Side-chain changes in a minibinder against a NIPSNAP domain-containing protein

The target is a NIPSNAP domain-containing protein from Gammaproteobacteria, or possibly one domain of it.

Target sequence: MIDELREYQFTTQAWEKYWGLFESLCLPIRGDEYGKLQGMWQERVGDKVTFRHIWRYDSLDERARLRGELIKVDAWRESFLPQAAPQVSKQFLQVLTPKLETNLDSLAPVRYLHVYRCPTGKAGAVIQQISTAIAQERVQVCGLWATEFSDPNQVVVMGPNAEAPPVDIQSSLVIETRTLKPLGIQAA

Starting binder, 64 residues: MSSEEKLIDEILKELKKLGFTDAMREVIRKFINQEYGGPEKIIQYYLNNPEKAADAFEEFLDKF

Predicted starting complex, target first:
């Protein structure tokens, strides 16, 4: 089981058009049949909008099969992609392994993204320390992921709190924290 | 017609064999500008190998 994190960047105007198309076309076309949506968030810094969304698949092979079927859907090929794809300024795709059981409901409280840039070989220790802190109820975390691609030394955390879960790792660790605004059904 | 416009036409011709329409024209333009922007030699290579350009474009579509 894998989670694909998709990160698209836009100007404000392009984002407004893209989100309209995503909500009116992408979500209805895909439903639960072309990967299972785990969450959707935006981050705004000035005129730059970053759209983050996570889709779950049983495997990378199943993802390839389902996306091959998706491109055959007329409305995807002829309505969504031609209008939506030109709006995207930049995109970054990542393959993650979930370390917690998650779904749309359990990820609804997410307000922050914490990305741990670990020293080579230390991602496992960071994951283990965060997992232990969760089990001991010392931190509130909604999602915890290992990264398979592109950076295996990255750990991804999503949760309700601006403070990243503390870890005891040597000084080369960097933590990048982003504010996330939930979108669609999770914005309730 | 520019070399870019010729390449767009050739990619679209190959894609129409798979059920795509002219609606993809602007997406193809985006692909060319993101992946190959600038080097005329790369554009000329793909004009001579349009099915390889179409294959690369299908991989590009997987990003969306």
């Amino acid at each position: 089981m894998i989670d694909e994190l998709r990160e698209y960047q836009f100007t404000t105007q392009a984002w407004e058009k893209y989100w309209g198309l995503f909500e009116s076309l992408c979500l209805p076309i895909r439903g639960d049949e072309y990967g299972k949506l785990q969450g959707m968030w935006q981050e705004r810094v000035g005129d730059k909008v970053t759209f983050r969304h996570i889709w779950r698949y049983d495997s990378l092979d199943e993802r390839a099969r389902l996306r091959g079927e998706l491109i055959k859907v007329d409305a995807w090929r002829e309505s969504f992609l031609p209008q939506a794809a030109p709006q995207v300024s930049k995109q970054f795709l990542q393959v993650l392994t979930p370390k917690l059981e998650t779904n749309l409901d359990s990820l609804a409280p997410v307000r922050y993204l914490h990305v741990y840039r670990c020293p080579t070989g230390k991602a496992g220790a960071v994951i283990q320390q965060i997992s232990t802190a969760i089990a001991q109820e010392r931190v509130q975390v909604c999602g915890l992921w290992a990264t398979e691609f592109s950076d295996p030394n990255q750990v991804v955390v999503m949760g309700p709190n601006a403070e990243a879960p503390p870890v005891d790792i040597q000084s080369s660790l960097v933590i990048e924290t982003r504010t996330l605004k939930p979108l669609g059904i999770q914005a309730a | 017609m520019s070399s870019e416009e010729k390449l767009i036409d050739e990619i679209l011709k190959e894609l129409k064999k798979l059920g795509f329409t002219d609606a993809m024209r602007e997406v193809i333009r985006k692909f060319i500008n993101q992946e190959y922007g600038g080097p005329e030699k790369i554009i000329q290579y793909y004009l001579n190998n349009p099915e390889k350009a179409a294959d690369a474009f299908e991989e590009f579509l997987d990003k969306f």

The site on the target has a helical part, running from R63, R67 and I71 through R77, E78, L81 and P82 to A85 and P86. Beside it lie V88 in a loop and R6, Y8, Q91 and L93 on strands. All structures and changes in binding reported here are predictions, not measurements. Each candidate is made from the running best, initially the starting binder, and compared with it.

1. The first candidate changes F to S at position 64. Taken alone, this variant may well bind the target much less tightly than the running best. F64, the binder's last residue, rests against target A85, V88 and Q91, whereas the serine variant cannot be placed reliably on the target. A small polar side chain probably leaves this largely nonpolar patch uncovered. The change is dropped.

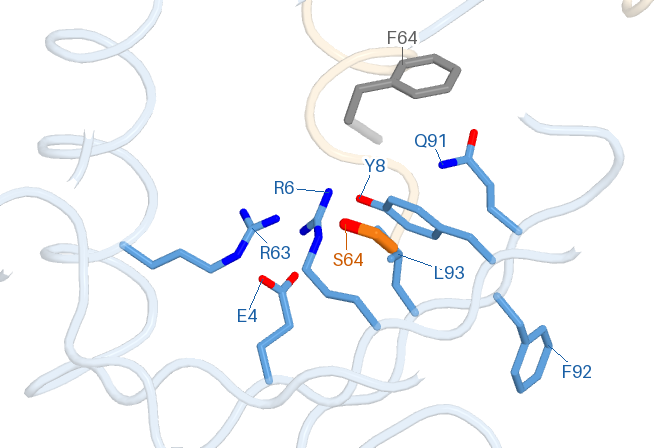
F to S at position 64, laid onto the earlier design's pose near target R6, Y8, Q91 and L93, with the old side chain gray, the new one orange and target residues blue. Only one of the repeated predictions is pictured each time, with dashes for its possible hydrogen bonds; the text goes by what most predictions agree on, which may be fewer bonds.

2. With K to Y at position 63, in helix 4, the predicted interaction with the target is strengthened. K63 touches target Q91 and hydrogen-bonds through its backbone to R6, Y8 and Q91. Y63 keeps the Q91 contact and, of those bonds, only the one to Y8, but it also reaches L93. Elsewhere, the backbone of binder L18 gains a hydrogen bond to target R77. An aromatic ring plausibly covers the strand surface better than a flexible, charged lysine. This candidate becomes the running best.

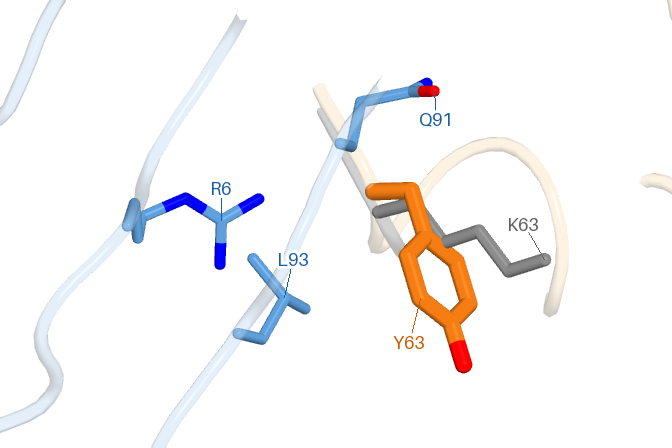
K to Y at position 63, with target R6, Q91 and L93.

3. As a result of D to G at position 22 and A to M at position 23, predicted affinity decreases sharply. Both lie in helix 2. Position 22 has no steady target contact before or after, and M23 touches target P82 just as A23 does, so the contacts do not explain the loss. Glycine may loosen the helix, but the two effects cannot be separated. Neither change is kept.

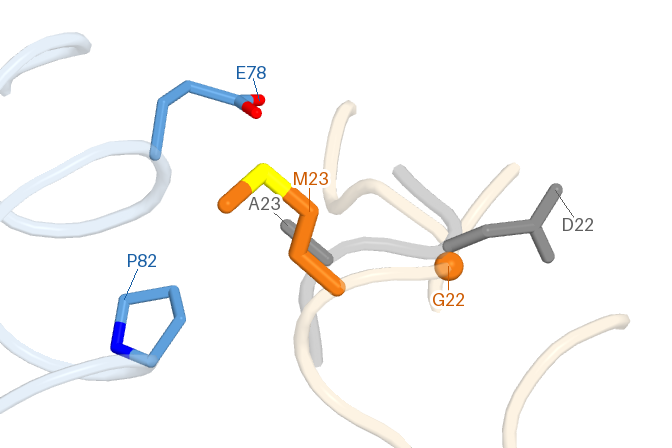
D to G at position 22 and A to M at position 23, with target E78 and P82.

4. The variant with T to N at position 21 and K to F at position 30 may well bind far less tightly than the running best. Binder T21, in a loop, touches and hydrogen-bonds to target E78. K30, in helix 2, lies against target A85 and hydrogen-bonds to the backbone of V88. The variant has no dependable bound structure. Phenylalanine cannot supply lysine's hydrogen bond, although the change at 21 could matter as much. Both are discarded.

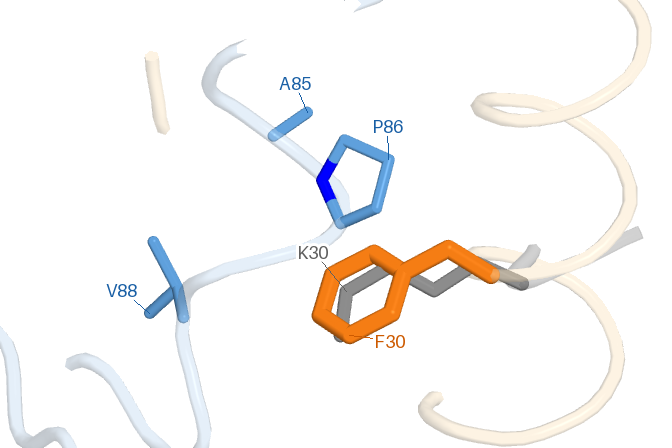
K to F at position 30, with target A85, P86 and V88.

5. In the variant with F to R at position 20 and L to I at position 61, the modelled interaction is greatly weakened. Binder F20, in the loop before helix 2, lies against target R77, and L61, in helix 4, meets target L81. How the variant would sit is uncertain. Arginine beside R77 may be repelled, and isoleucine, branched close to the backbone, may fit less well than leucine. The running best stands.

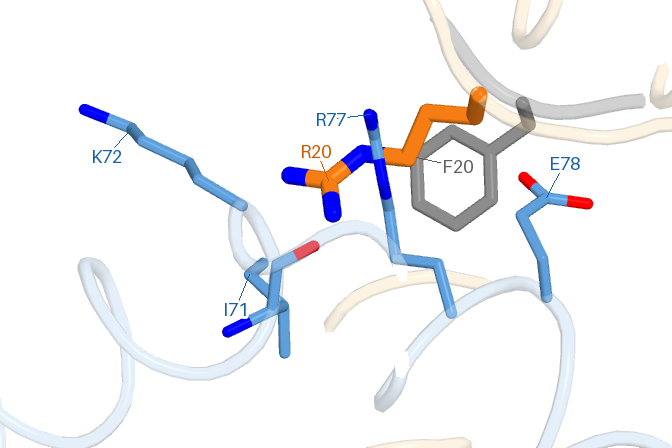
F to R at position 20, laid onto the earlier design's pose, with target I71, K72, R77 and E78.

6. Changing M to N at position 24 lowers predicted affinity sharply. M24 extends from helix 2 to target R77, L81 and P82, and with asparagine no reliable binding arrangement emerges. The shorter, polar side chain probably cannot replace methionine's nonpolar contact across these residues. Methionine is retained.

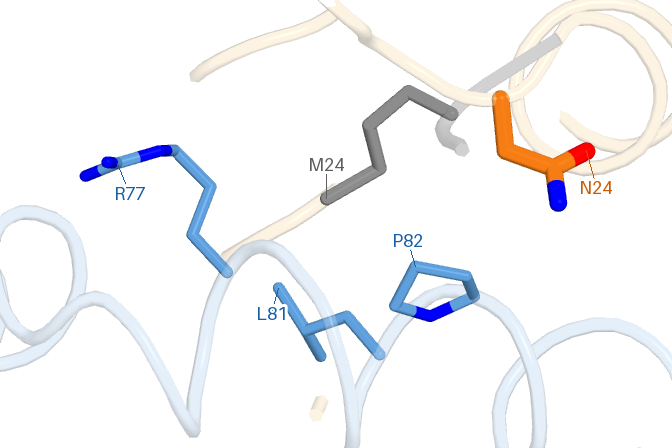
M to N at position 24, with target R77, L81 and P82.

7. Together, A to G at position 23 and L to D at position 61 may well make binding much weaker. Binder A23 touches target P82 and L61 touches L81, while the variant's placement is unresolved. Glycine removes a methyl group and tends to destabilize helices, and aspartate would set a charge against a leucine. Either could account for the result, and neither is carried forward.

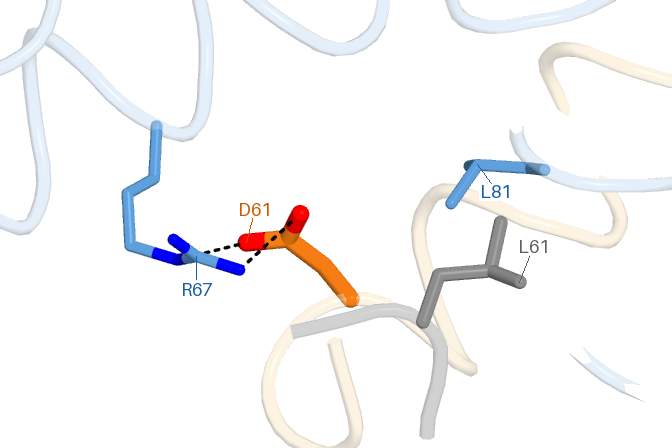
L to D at position 61, with target R67 and L81.

8. With A to K at position 23 and F to Y at position 64, the predicted interaction is roughly preserved. K23 still touches target P82 and also reaches E78. Y64 keeps phenylalanine's contacts with target A85, V88 and Q91 and adds a hydrogen bond to Q91, but lacks its backbone bond to Y8. Binder L18 and M24 both lose their hold on target R77. Gains and losses may cancel, and the result suggests that tyrosine can do the work of the ring at 64. The running best is unchanged.

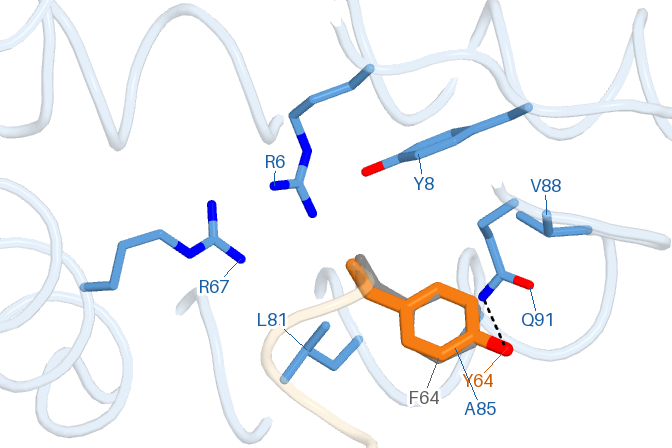
F to Y at position 64, with target residues including Y8, A85, V88 and Q91.

9. As a result of F to D at position 64, computed affinity falls steeply. F64 covers target A85, V88 and Q91 and bonds through its backbone to Y8, whereas the aspartate variant finds no well-defined position. Together with the serine and tyrosine candidates, this points to a need for a large ring, which a negative charge does not replace despite the site's arginines. Phenylalanine stays.

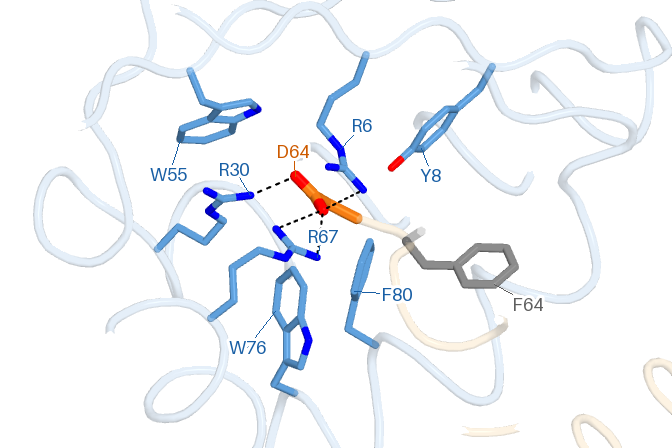
F to D at position 64, with target residues including R6, Y8, R67 and F80.

10. A candidate with E to I at position 58 and L to F at position 61 may well bind much less tightly than the running best. In helix 4, E58 has no steady target contact and L61 meets target L81. The variant's bound structure is uncertain. Phenylalanine may be too bulky here, or losing the glutamate may affect the binder's own helix. Both changes are set aside.

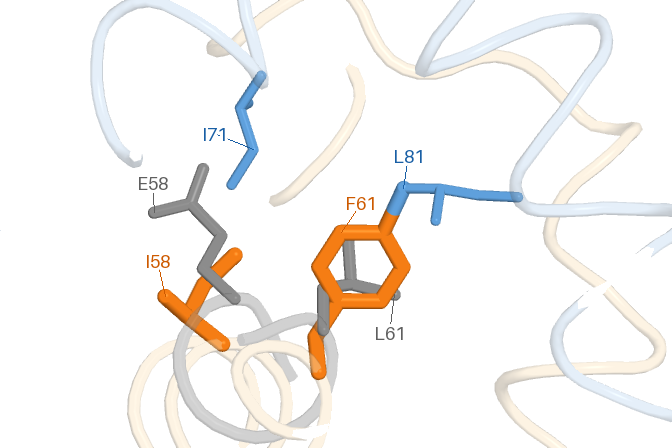
E to I at position 58 and L to F at position 61, with target I71 and L81.

11. In the variant with K to R at position 30 and L to I at position 61, the predicted interaction is severely weakened. The original residues provide the contacts with target A85 and L81 and the hydrogen bond to the V88 backbone, and the variant cannot be positioned with confidence. Both changes conserve chemical class, so exact shape may matter at one position or both. Isoleucine at 61 also appears in candidate 5, but is never tested alone. Neither change is adopted.

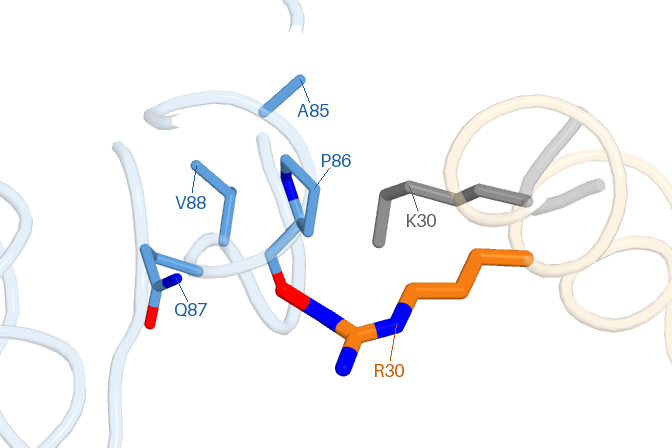
K to R at position 30, with target A85, P86, Q87 and V88.

12. With L to R at position 18 and Y to F at position 46, predicted affinity increases. Position 18, in helix 1, hydrogen-bonds to target R77 through its backbone with either side chain. Position 46, in helix 3, has no steady target contact in either form. The contacts therefore offer no explanation, and an effect on the binder's own fold or surface is only a possibility. Both changes enter the running best.

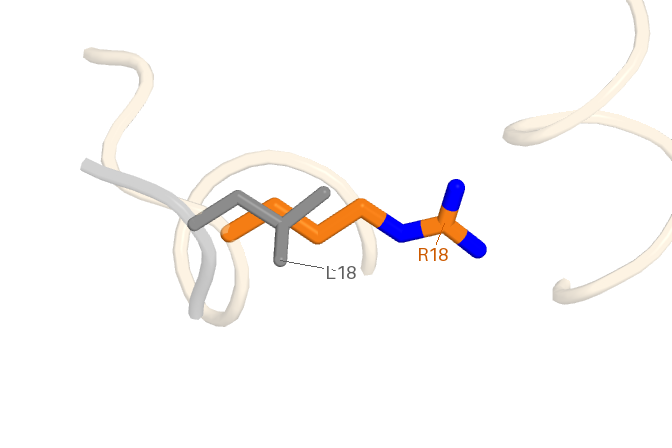
L to R at position 18, with no target residue close enough to be drawn.

13. The variant with F to K at position 20 and V to A at position 27 may well bind far less tightly than the new running best. Binder F20 lies against target I71 and R77, and V27, in helix 2, against P82 and A85. No trustworthy complex is obtained for the variant. As in candidate 5, a positive charge replaces a ring next to R77, while alanine also shrinks a nonpolar contact. Either may contribute, and both are dropped.

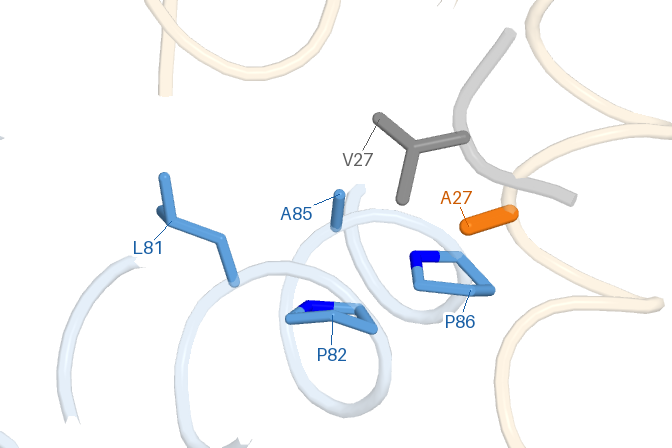
V to A at position 27, with target L81, P82, A85 and P86.

14. When M to N at position 24 is tried on the current running best, the modelled interaction is greatly weakened. N24 exchanges methionine's contacts with target R77 and L81 for hydrogen bonds to the R77 backbone and to E78. Binder T21 gains hydrogen bonds to target E78, and the Y63 backbone gains one to R6. However, binder R18 loses its bond to R77 and F20 its contact with I71. The new polar bonds apparently do not repay the lost nonpolar contact, in keeping with candidate 6. Methionine remains.

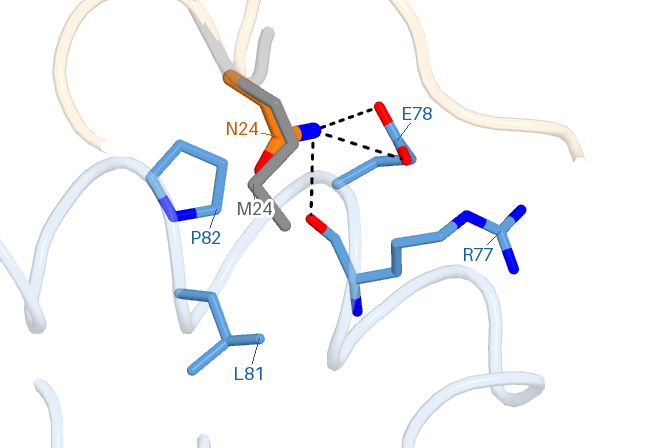
M to N at position 24, with target R77, E78, L81 and P82.

15. As a result of I to V at position 28 and N to Y at position 33, predicted affinity increases. Both are in helix 2, and neither makes steady target contact before or after. Nearby, binder Q34 gains a hydrogen bond to target Q91, while T21 no longer rests against E78. A small shift in how the helix sits could be responsible, but neither change can be credited separately. Both are kept.

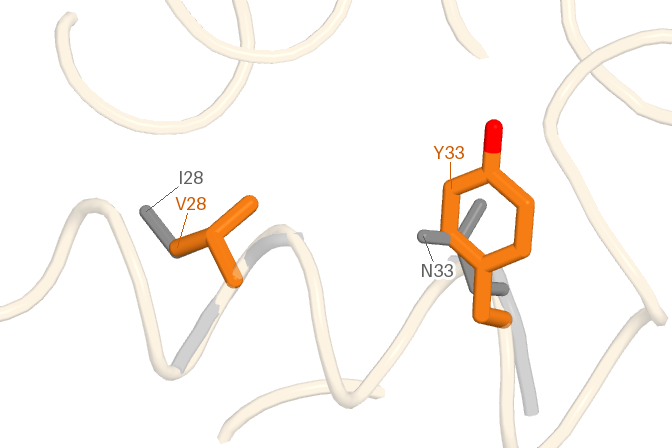
I to V at position 28 and N to Y at position 33, with no target residue close enough to be drawn.

The best design overall is candidate 15, which carries R18, V28, Y33, F46 and Y63. It is predicted to bind far better than the starting binder, with a confidently modelled interface.

Final sequence: MSSEEKLIDEILKELKKRGFTDAMREVVRKFIYQEYGGPEKIIQYFLNNPEKAADAFEEFLDYF

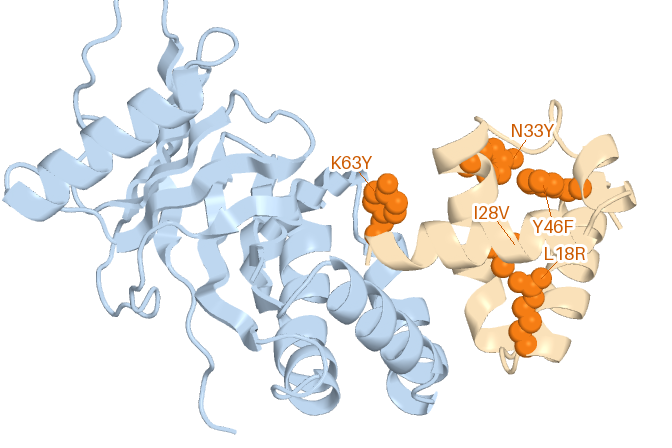
The final complex, with the target pale blue, the binder pale orange and the side chains that differ from the start as orange spheres.

For this target, the predictions favor broad nonpolar contact bordered by hydrogen bonds. The clearest preferences are for an aromatic ring at binder position 64 over target A85, V88 and Q91, tyrosine at 63 against Q91 and L93, and methionine at 24 against R77 and L81. They also favor keeping binder F20 against target I71 and R77, V27 against A85, L61 against I71 and L81, and K30 at the V88 backbone, though these positions are changed only in pairs. Binder D62 forms salt bridges with target R63 and R67, so an acid looks suitable there, but no alternative is tested.

The predictions argue against small polar or acidic residues at 64 and against asparagine at 24, even when it adds hydrogen bonds. Less firmly, they disfavor a positive charge at 20, glycine in helix 2 and replacements for K30 or L61. Positions whose side chains make no steady target contact remain worth varying, since paired changes there can improve predicted binding while the main contacts stay in place.